Target, a bacterial GIY-YIG nuclease family protein: MSWYIYIIRCKDNRLYTGITKDLERRVKEHNSGYGCRFTKYRTPVQLVHSEEVISRPEALKRELEIKSLRRVKKLELIG

Starting antibody Fv, with heavy chain (HC) and light chain (LC) each numbered sequentially: VH: EVQLVQSGAEVKKPGASVKVSCKASGYTFTNYKMSWVRQAPGQRLEWMGYIFPLSGSPKYNEKFTGRVTITRDTSASTAYMELSSLRSEDTAVYYCARPPELNPYNEEDYLEYWGQGTLVTVSS VL: DIQMTQSPSSLSASVGDRVTITCRASQDISSYLNWYQQKPGKAPKLLLYYASKLQSGVPSRFSGSGSGTDYTLTISSLQPEDFATYFCQQDYSTSETFGGGTKVEIK

Here is the predicted structure of the unmutated complex.
């Protein structure tokens, strides 16, 4: 039903942006090493930002926009 | 042949609103942010905000929060800036300007192309 | 917000002169500093970005340097068409800010 855009902070302080239907499940997947190649060797991860949207297409559009932000500007989103 | 063509000059009374348009051509509208910048007479340029084209998600300078609304119409390749509760100090030339293409690897926000400007005069 | 202090506010120069304009940021902006030229009644025109990269179509007499908080625009040999106001801008943060401008006038 709802989709989420999220930012996680990795162990090495790198930021990863993704989308999911279930934030809690996805963070657990990342922390178990089954999230993605980027986060596999950078666990534990911490959820630091999320946005809710109605659909996957809207989530994908927002994901591209957030990914295009430099780290400094992503940190401004996180607060 | 990137072009940003803005709506014409406006004269407003204090307390009114103004909506300036910026029609883009010569490029894929949704691949680029659109920024709004103003310049009061004899003053420095002042960033008002921008809009992310795909989502329509805006970002505003806190100075204008509550008074500025930035929108876009992707089918018309047009961005809009609306400023409400106008005051005499809002008298300025308002510009739309386009940063470089959205790029997840190397974001840059220099303002590569500019509209011709829209003079908004607020007088009693 | 990151404050941009530009100096001088104006200068008088002759054709052929070397002109130097400075811009200081209130914090390290990591070379995310751009320069614009503006003539009366016209929109600004981008000259340089990322401190030193020359925009396409801009004459090579324009150059930029600096890092951290201190940045410089240089015009190596001033031409008649260069009499204008010049602005710096930081795009390091989302809340972009501009310098106060330097008006370059004919002597």
């Amino acid at each position: 039903m709802s989709w989420y855009i999220y930012i996680i902070r990795c162990k090495d302080n790198r930021l990863y942006t993704g989308i999911t239907k279930d934030l809690e499940r996805r963070v657990k997947e990342h922390n178990s090493g089954y999230g993605c190649r980027f986060t596999k060797y950078r666990t534990p991860v911490q959820l630091v930002h999320s946005e809710e949207v109605i659909s996957r297409p809207e989530a994908l559009k927002r994901e591209l926009e957030i990914k295009s932000l430099r780290r400094v500007k992503k940190l401004e989103l996180i607060g | 042949e990137v072009q940003l063509v803005q709506s014409g000059a406006e004269v407003k009374k204090p307390g009114a609103s103004v909506k300036v348009s910026c029609k883009a051509s010569g490029y894929t509208f949704t691949n680029y942010k659109m920024s709004w910048v103003r310049q009061a007479p004899g003053q420095r340029l002042e960033w008002m905000g921008y809009i992310f084209p795909l989502s329509g998600s805006p970002k505003y300078n806190e100075k204008f929060t509550g008074r500025v609304t930035i929108t876009r119409d992707t089918s018309a390749s047009t961005a809009y800036m609306e400023l409400s509760s106008l005051r005499s100090e809002d008298t300025a030339v308002y510009y739309c300007a386009r940063p470089p293409e959205l790029n997840p690897y190397n974001e840059e926000d220099y303002l590569e192309y500019w509209g011709q400007g829209t003079l908004v005069t607020v007088s009693s | 917000d990151i404050q941009m202090t530009q100096s001088p506010s104006s200068l008088s120069a002759s054709v052929g002169d070397r002109v130097t304009i400075t811009c200081r940021a209130s914090q390290d902006i990591s070379s995310y500093l751009n320069w614009y030229q503006q003539k009366p009644g016209k929109a600004p025109k981008l000259l340089l970005y990322y401190a030193s990269k020359l925009q396409s179509g801009v004459p090579s007499r324009f150059s930029g340097s600096g890092s951290g908080t201190d940045y410089t625009l240089t015009i190596s040999s001033l031409q008649p068409e260069d009499f204008a106001t010049y602005f710096c801008q930081q795009d390091y943060s989302t809340s972009e800010t501009f310098g106060g401008g330097t008006k370059v006038e004919i002597k």

All structures and changes in binding described here are predictions, not measurements.

## Variant 1: HC E101P

HC E101 sits in CDR-H3. The starting design cannot be placed reliably on the target, so there are no contacts to assign to it. Following E101P, predicted binding is enhanced, and this variant becomes the current lead.

P101 makes no consistent contact with the target. Proline may help by restricting the loop's shape, or losing the charge may matter, but the contacts don't say.

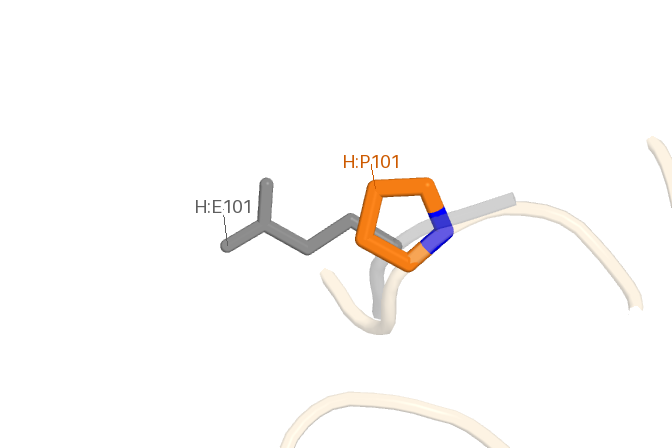
HC E101P, with the old side chain in gray and the new one in orange; target residues, blue in these close-ups, are too distant to appear here. Dashes in these pictures mark polar contacts in a single prediction; some don't hold up in repeat predictions, and the text doesn't count them.

## Variant 2: HC F52W/N103D

HC F52 in CDR-H2 rests against target E65, while HC N103 in CDR-H3 only grazes target S68. Next to the current lead, the F52W/N103D variant is predicted to bind worse.

The complex no longer has a dependable arrangement. The larger ring could crowd the target helix, or the added charge could be unwelcome, but the effects cannot be separated. Both substitutions are dropped.

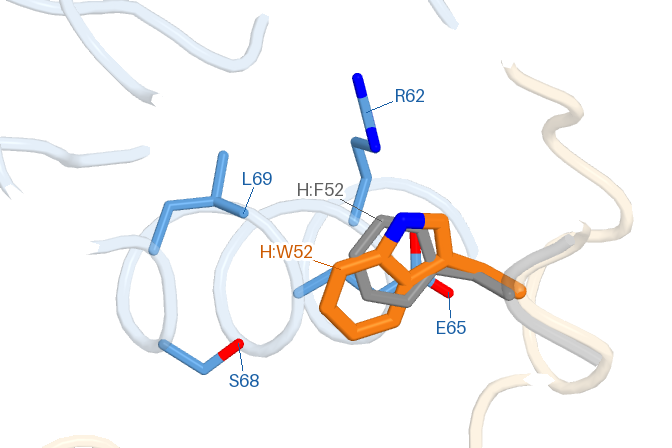
HC F52W with target R62, E65, S68 and L69.

## Variant 3: HC P53L

HC P53, in CDR-H2, has no persistent contact with the target. For the P53L variant, the modelled interface binds better, so the leucine is kept alongside P101.

L53 doesn't engage the target either. Releasing proline's backbone constraint may let its neighbors settle differently: in the new lead, HC F52 reaches target L69 as well as E65.

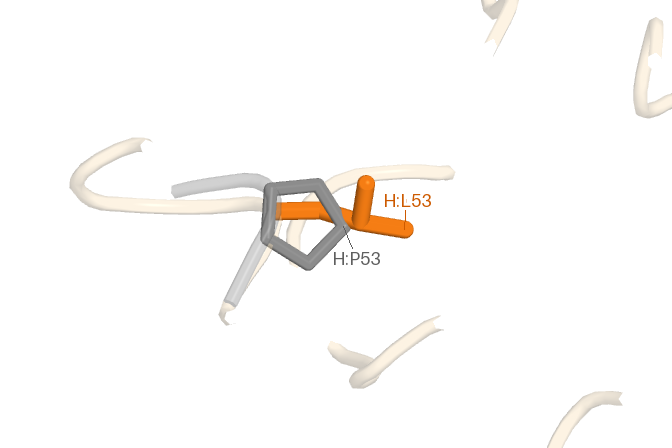
HC P53L, with no target residue near enough to show.

## Variant 4: HC L54K

HC L54, the next residue along CDR-H2, lies against target K61. The L54K variant is a weaker predicted binder than the current lead and is set aside.

K54 still meets K61, but HC F52 loses target L69. Leucine can cover the hydrocarbon stem of a lysine without any charge penalty, whereas another lysine probably brings repulsion that shifts the loop.

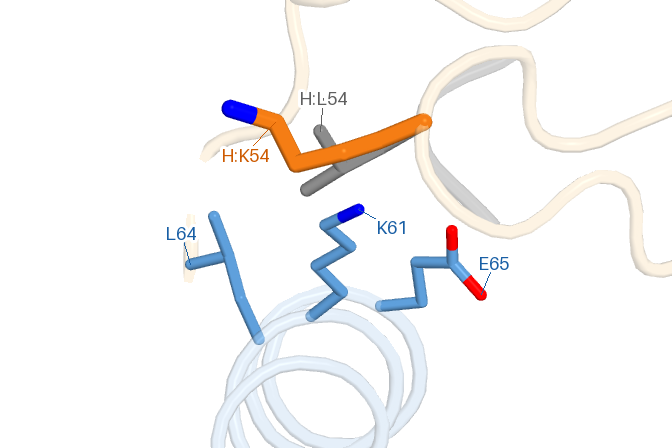
HC L54K with target K61, L64 and E65.

## Variant 5: HC L102H

HC L102, in CDR-H3, sits against target S68. Modelled in complex with the target, the L102H variant appears to bind more weakly, so leucine stays.

H102 keeps the S68 contact, and HC S57 gains one with target R62. The contacts alone don't explain the drop, though a polar imidazole may be more costly to bury than leucine.

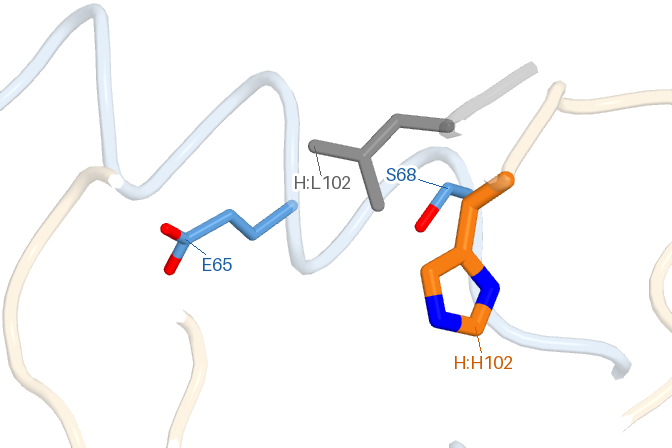
HC L102H with target E65 and S68.

## Variant 6: HC L102T

Here the same leucine beside target S68 becomes a smaller, beta-branched threonine. Following L102T, computed binding is reduced, and the lead is unchanged.

T102 touches target E65 instead of S68. HC F52 loses target L69, and HC E107 loses S68. HC K33 also moves away from the like charge of target K73, but that relief evidently falls short. Leucine's bulk may help seat both loops.

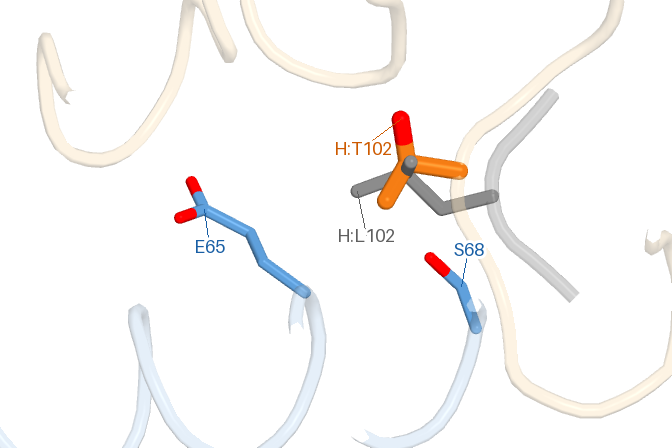
HC L102T with target E65 and S68.

## Variant 7: HC F52K

In the current lead, the HC F52 ring contacts target E65 and L69. Next to that lead, the F52K variant is predicted to bind far worse and is discarded.

No reliable binding geometry remains. Lysine might look like a natural partner for E65, but the position probably needs a flat nonpolar surface to cover L69 and the stem of the glutamate.

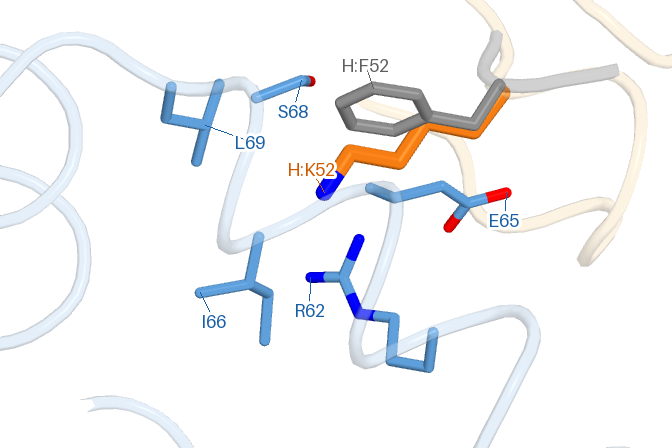
HC F52K, overlaid on the earlier design's pose, with target R62, E65, I66, S68 and L69.

## Variant 8: HC D109S

HC D109, in CDR-H3, forms a salt bridge with target K73. For the D109S variant, the interface is expected to bind about the same, and the lead retains aspartate.

S109 hydrogen bonds to K73, while HC E107 loses its hydrogen bond to the backbone of target R70. In this background, a small polar group seems able to stand in for the charge.

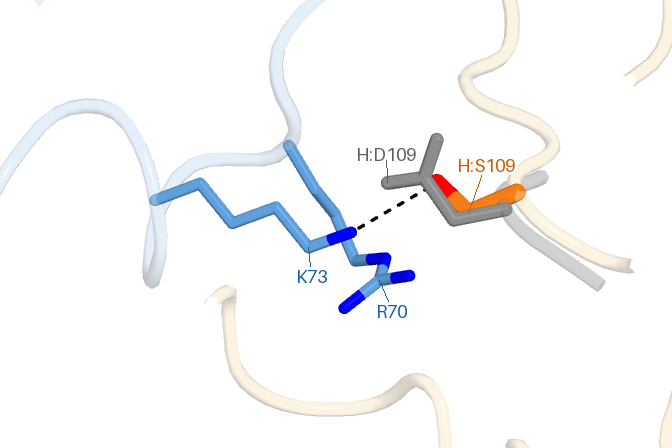
HC D109S with target R70 and K73.

## Variant 9: HC L102S

HC L102, which contacts target S68, is now replaced by serine. The L102S variant is computed to be a weaker binder than the current lead and is not carried forward.

S102 only brushes S68. HC E107 also loses its packing against target S68 and L69 and its hydrogen bond to the R70 backbone. As with threonine, shrinking this side chain seems to unsettle other parts of CDR-H3.

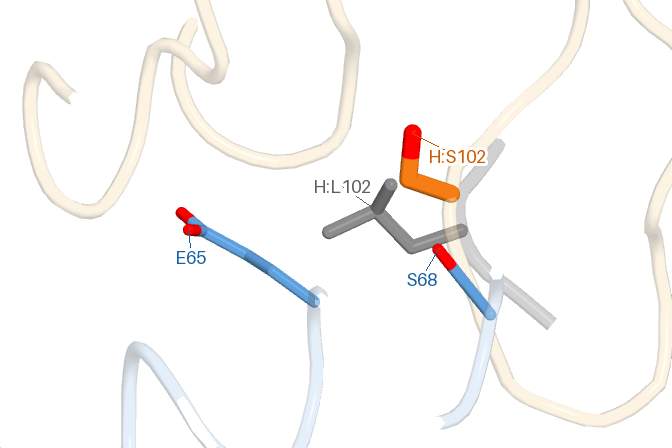
HC L102S with target E65 and S68.

## Variant 10: HC E107Y

HC E107, in CDR-H3, lies against target S68, L69, R70 and K73. It forms salt bridges with R70 and K73 and hydrogen bonds to the R70 backbone. Modelled with the target, the E107Y variant looks like a stronger binder and takes over as the lead.

Y107 covers S68, L69 and R70 and makes a backbone hydrogen bond with R70. HC N103 gains a backbone hydrogen bond with S68, and HC D109 now pairs with R70 as well as K73. The ring probably fits the end of the helix and the following loop well, while D109 takes over the charge pairing.

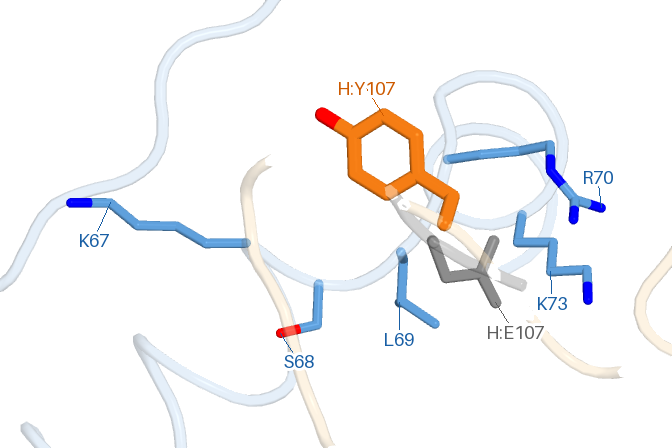
HC E107Y with target K67, S68, L69, R70 and K73.

## Variant 11: HC D109M

HC D109 now forms salt bridges with both target R70 and K73. Following D109M, predicted binding is greatly reduced, so aspartate stays.

M109 makes only glancing contact with K73. Methionine offers neither a charge nor the hydroxyl that serine supplied. The position may also matter more with E107 gone, although serine was only tried before that change.

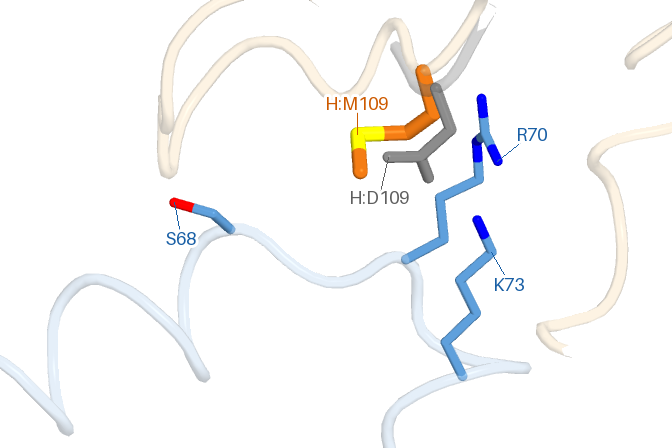
HC D109M with target S68, R70 and K73.

## Variant 12: HC L102F/LC D91N

In the current lead, HC L102 touches target L64 and S68. LC D91, in CDR-L3, makes backbone hydrogen bonds with target R70 and K73 and a salt bridge with R70. Next to the lead, the L102F/D91N variant is predicted to bind better, and both substitutions are kept.

F102 spans target L64, E65 and S68, while N91 keeps the backbone hydrogen bonds without the salt bridge. HC S57 gains target R62, and HC N103 and Y107 lose their backbone hydrogen bonds with S68 and R70, respectively. Broader coverage of the helix is a plausible reason for the gain, but neither substitution is tested alone.

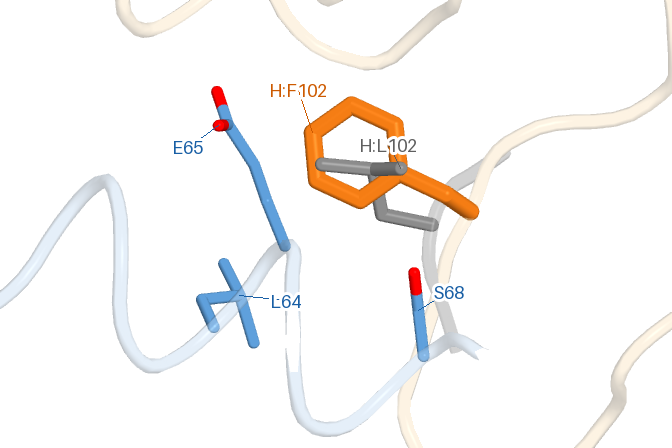
HC L102F with target L64, E65 and S68.

## Variant 13: HC F102A

HC F102 lies across target L64, E65 and S68, and alanine cuts it back to a methyl group. For the F102A variant, the modelled interface binds far worse, so phenylalanine is retained.

A102 scarcely reaches S68 and leaves L64 and E65 behind. This suggests the ring supplies important packing, though it doesn't reveal how much of the preceding gain came from LC D91N.

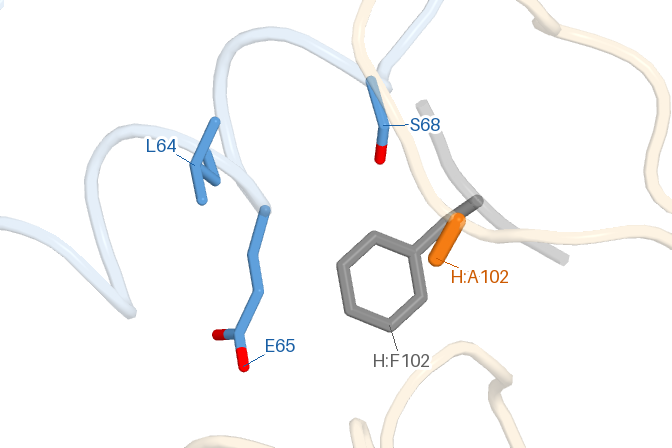
HC F102A with target L64, E65 and S68.

## Variant 14: HC F102D

The same ring over target L64, E65 and S68 is exchanged for aspartate. The F102D variant is a much weaker predicted binder than the current lead and is dropped.

D102 just skims S68. HC F52 loses target L69, and HC P104 loses target L64 and K67. A new salt bridge between HC E108 and target R70 doesn't compensate. Aspartate likely fills too little space and puts a negative charge near E65.

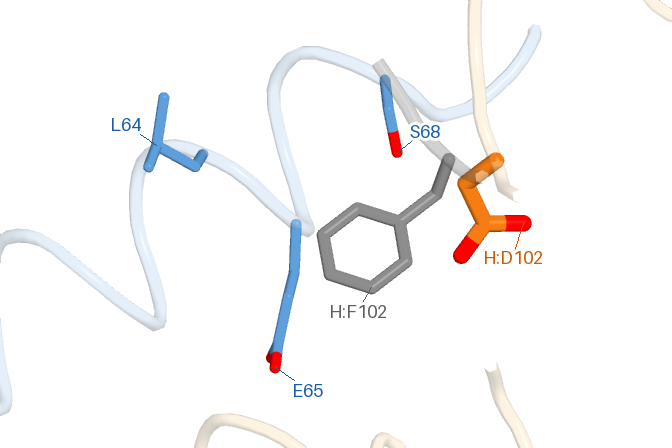
HC F102D with target L64, E65 and S68.

## Variant 15: HC L54R

HC L54 still rests against target K61. Modelled in the complex, the L54R variant appears to be a far weaker binder, and leucine remains.

R54 keeps the K61 contact, but HC F52 loses target L69 and HC S55 loses its backbone hydrogen bond with target E65. HC K33 again moves away from target K73. Together with L54K, this suggests that positive charge beside K61 disturbs CDR-H2.

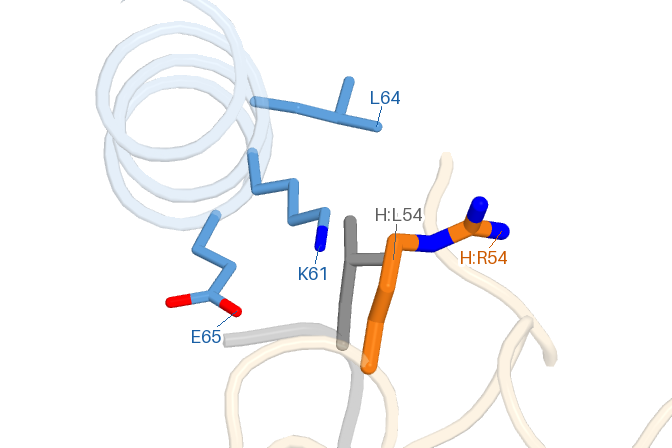
HC L54R with target K61, L64 and E65.

## Variant 16: HC F52Y/D109W

HC F52 contacts target E65 and L69, and HC D109 forms a salt bridge with target K73. Following F52Y/D109W, computed binding is greatly reduced, and neither substitution is kept.

The model cannot settle on a trustworthy complex. Tryptophan removes the acidic partner for K73 and adds bulk, while tyrosine's hydroxyl may not fit at 52. Either or both could be responsible.

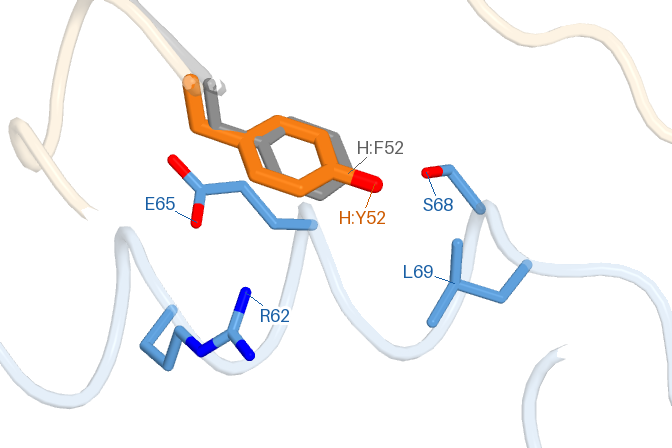
HC F52Y, overlaid on the earlier design's pose, with target R62, E65, S68 and L69.

## The final design

The best design is variant 12, which carries HC P53L/E101P/L102F/E107Y and LC D91N. It is predicted to bind far better than the start, with a confidently modelled interface.

Final sequence: VH: EVQLVQSGAEVKKPGASVKVSCKASGYTFTNYKMSWVRQAPGQRLEWMGYIFLLSGSPKYNEKFTGRVTITRDTSASTAYMELSSLRSEDTAVYYCARPPPFNPYNYEDYLEYWGQGTLVTVSS VL: DIQMTQSPSSLSASVGDRVTITCRASQDISSYLNWYQQKPGKAPKLLLYYASKLQSGVPSRFSGSGSGTDYTLTISSLQPEDFATYFCQQNYSTSETFGGGTKVEIK

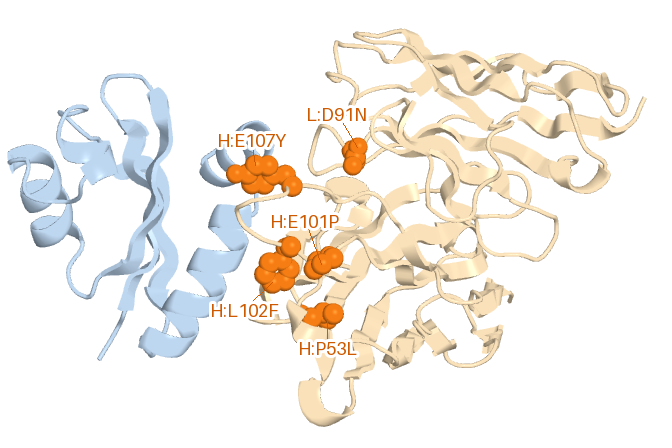
The final complex, with the target in pale blue, the binder in pale orange and side chains that differ from the start as orange spheres.

## What this target wants

Along the target helix from K61 to S68 and the adjoining L69–R70 loop, the predictions favor nonpolar and aromatic side chains: HC L54 against K61, F52 over E65 and L69, F102 across L64, E65 and S68, and Y107 along S68 to R70. They also favor HC L53 and P101, which probably act through loop shape.

Target K73 prefers a short polar partner at HC 109. Aspartate suits it, and serine is tolerated while E107 is present. The modelled light chain adds hydrogen bonds from N91 to target R70 and K73, Y92 to R70 and T94 to E76, with LC Y32 against R70 and Y92 against V72. Of these light-chain positions, only 91 is varied, and never alone.

The predictions argue against positive charge at HC 52 or 54, small or polar residues at 102, and methionine at 109. Larger aromatics at 52 remain doubtful, since they appear only in double substitutions. Salt bridges alone are a poor guide here: E107Y and L102F/D91N each give up charge pairing and still improve predicted binding.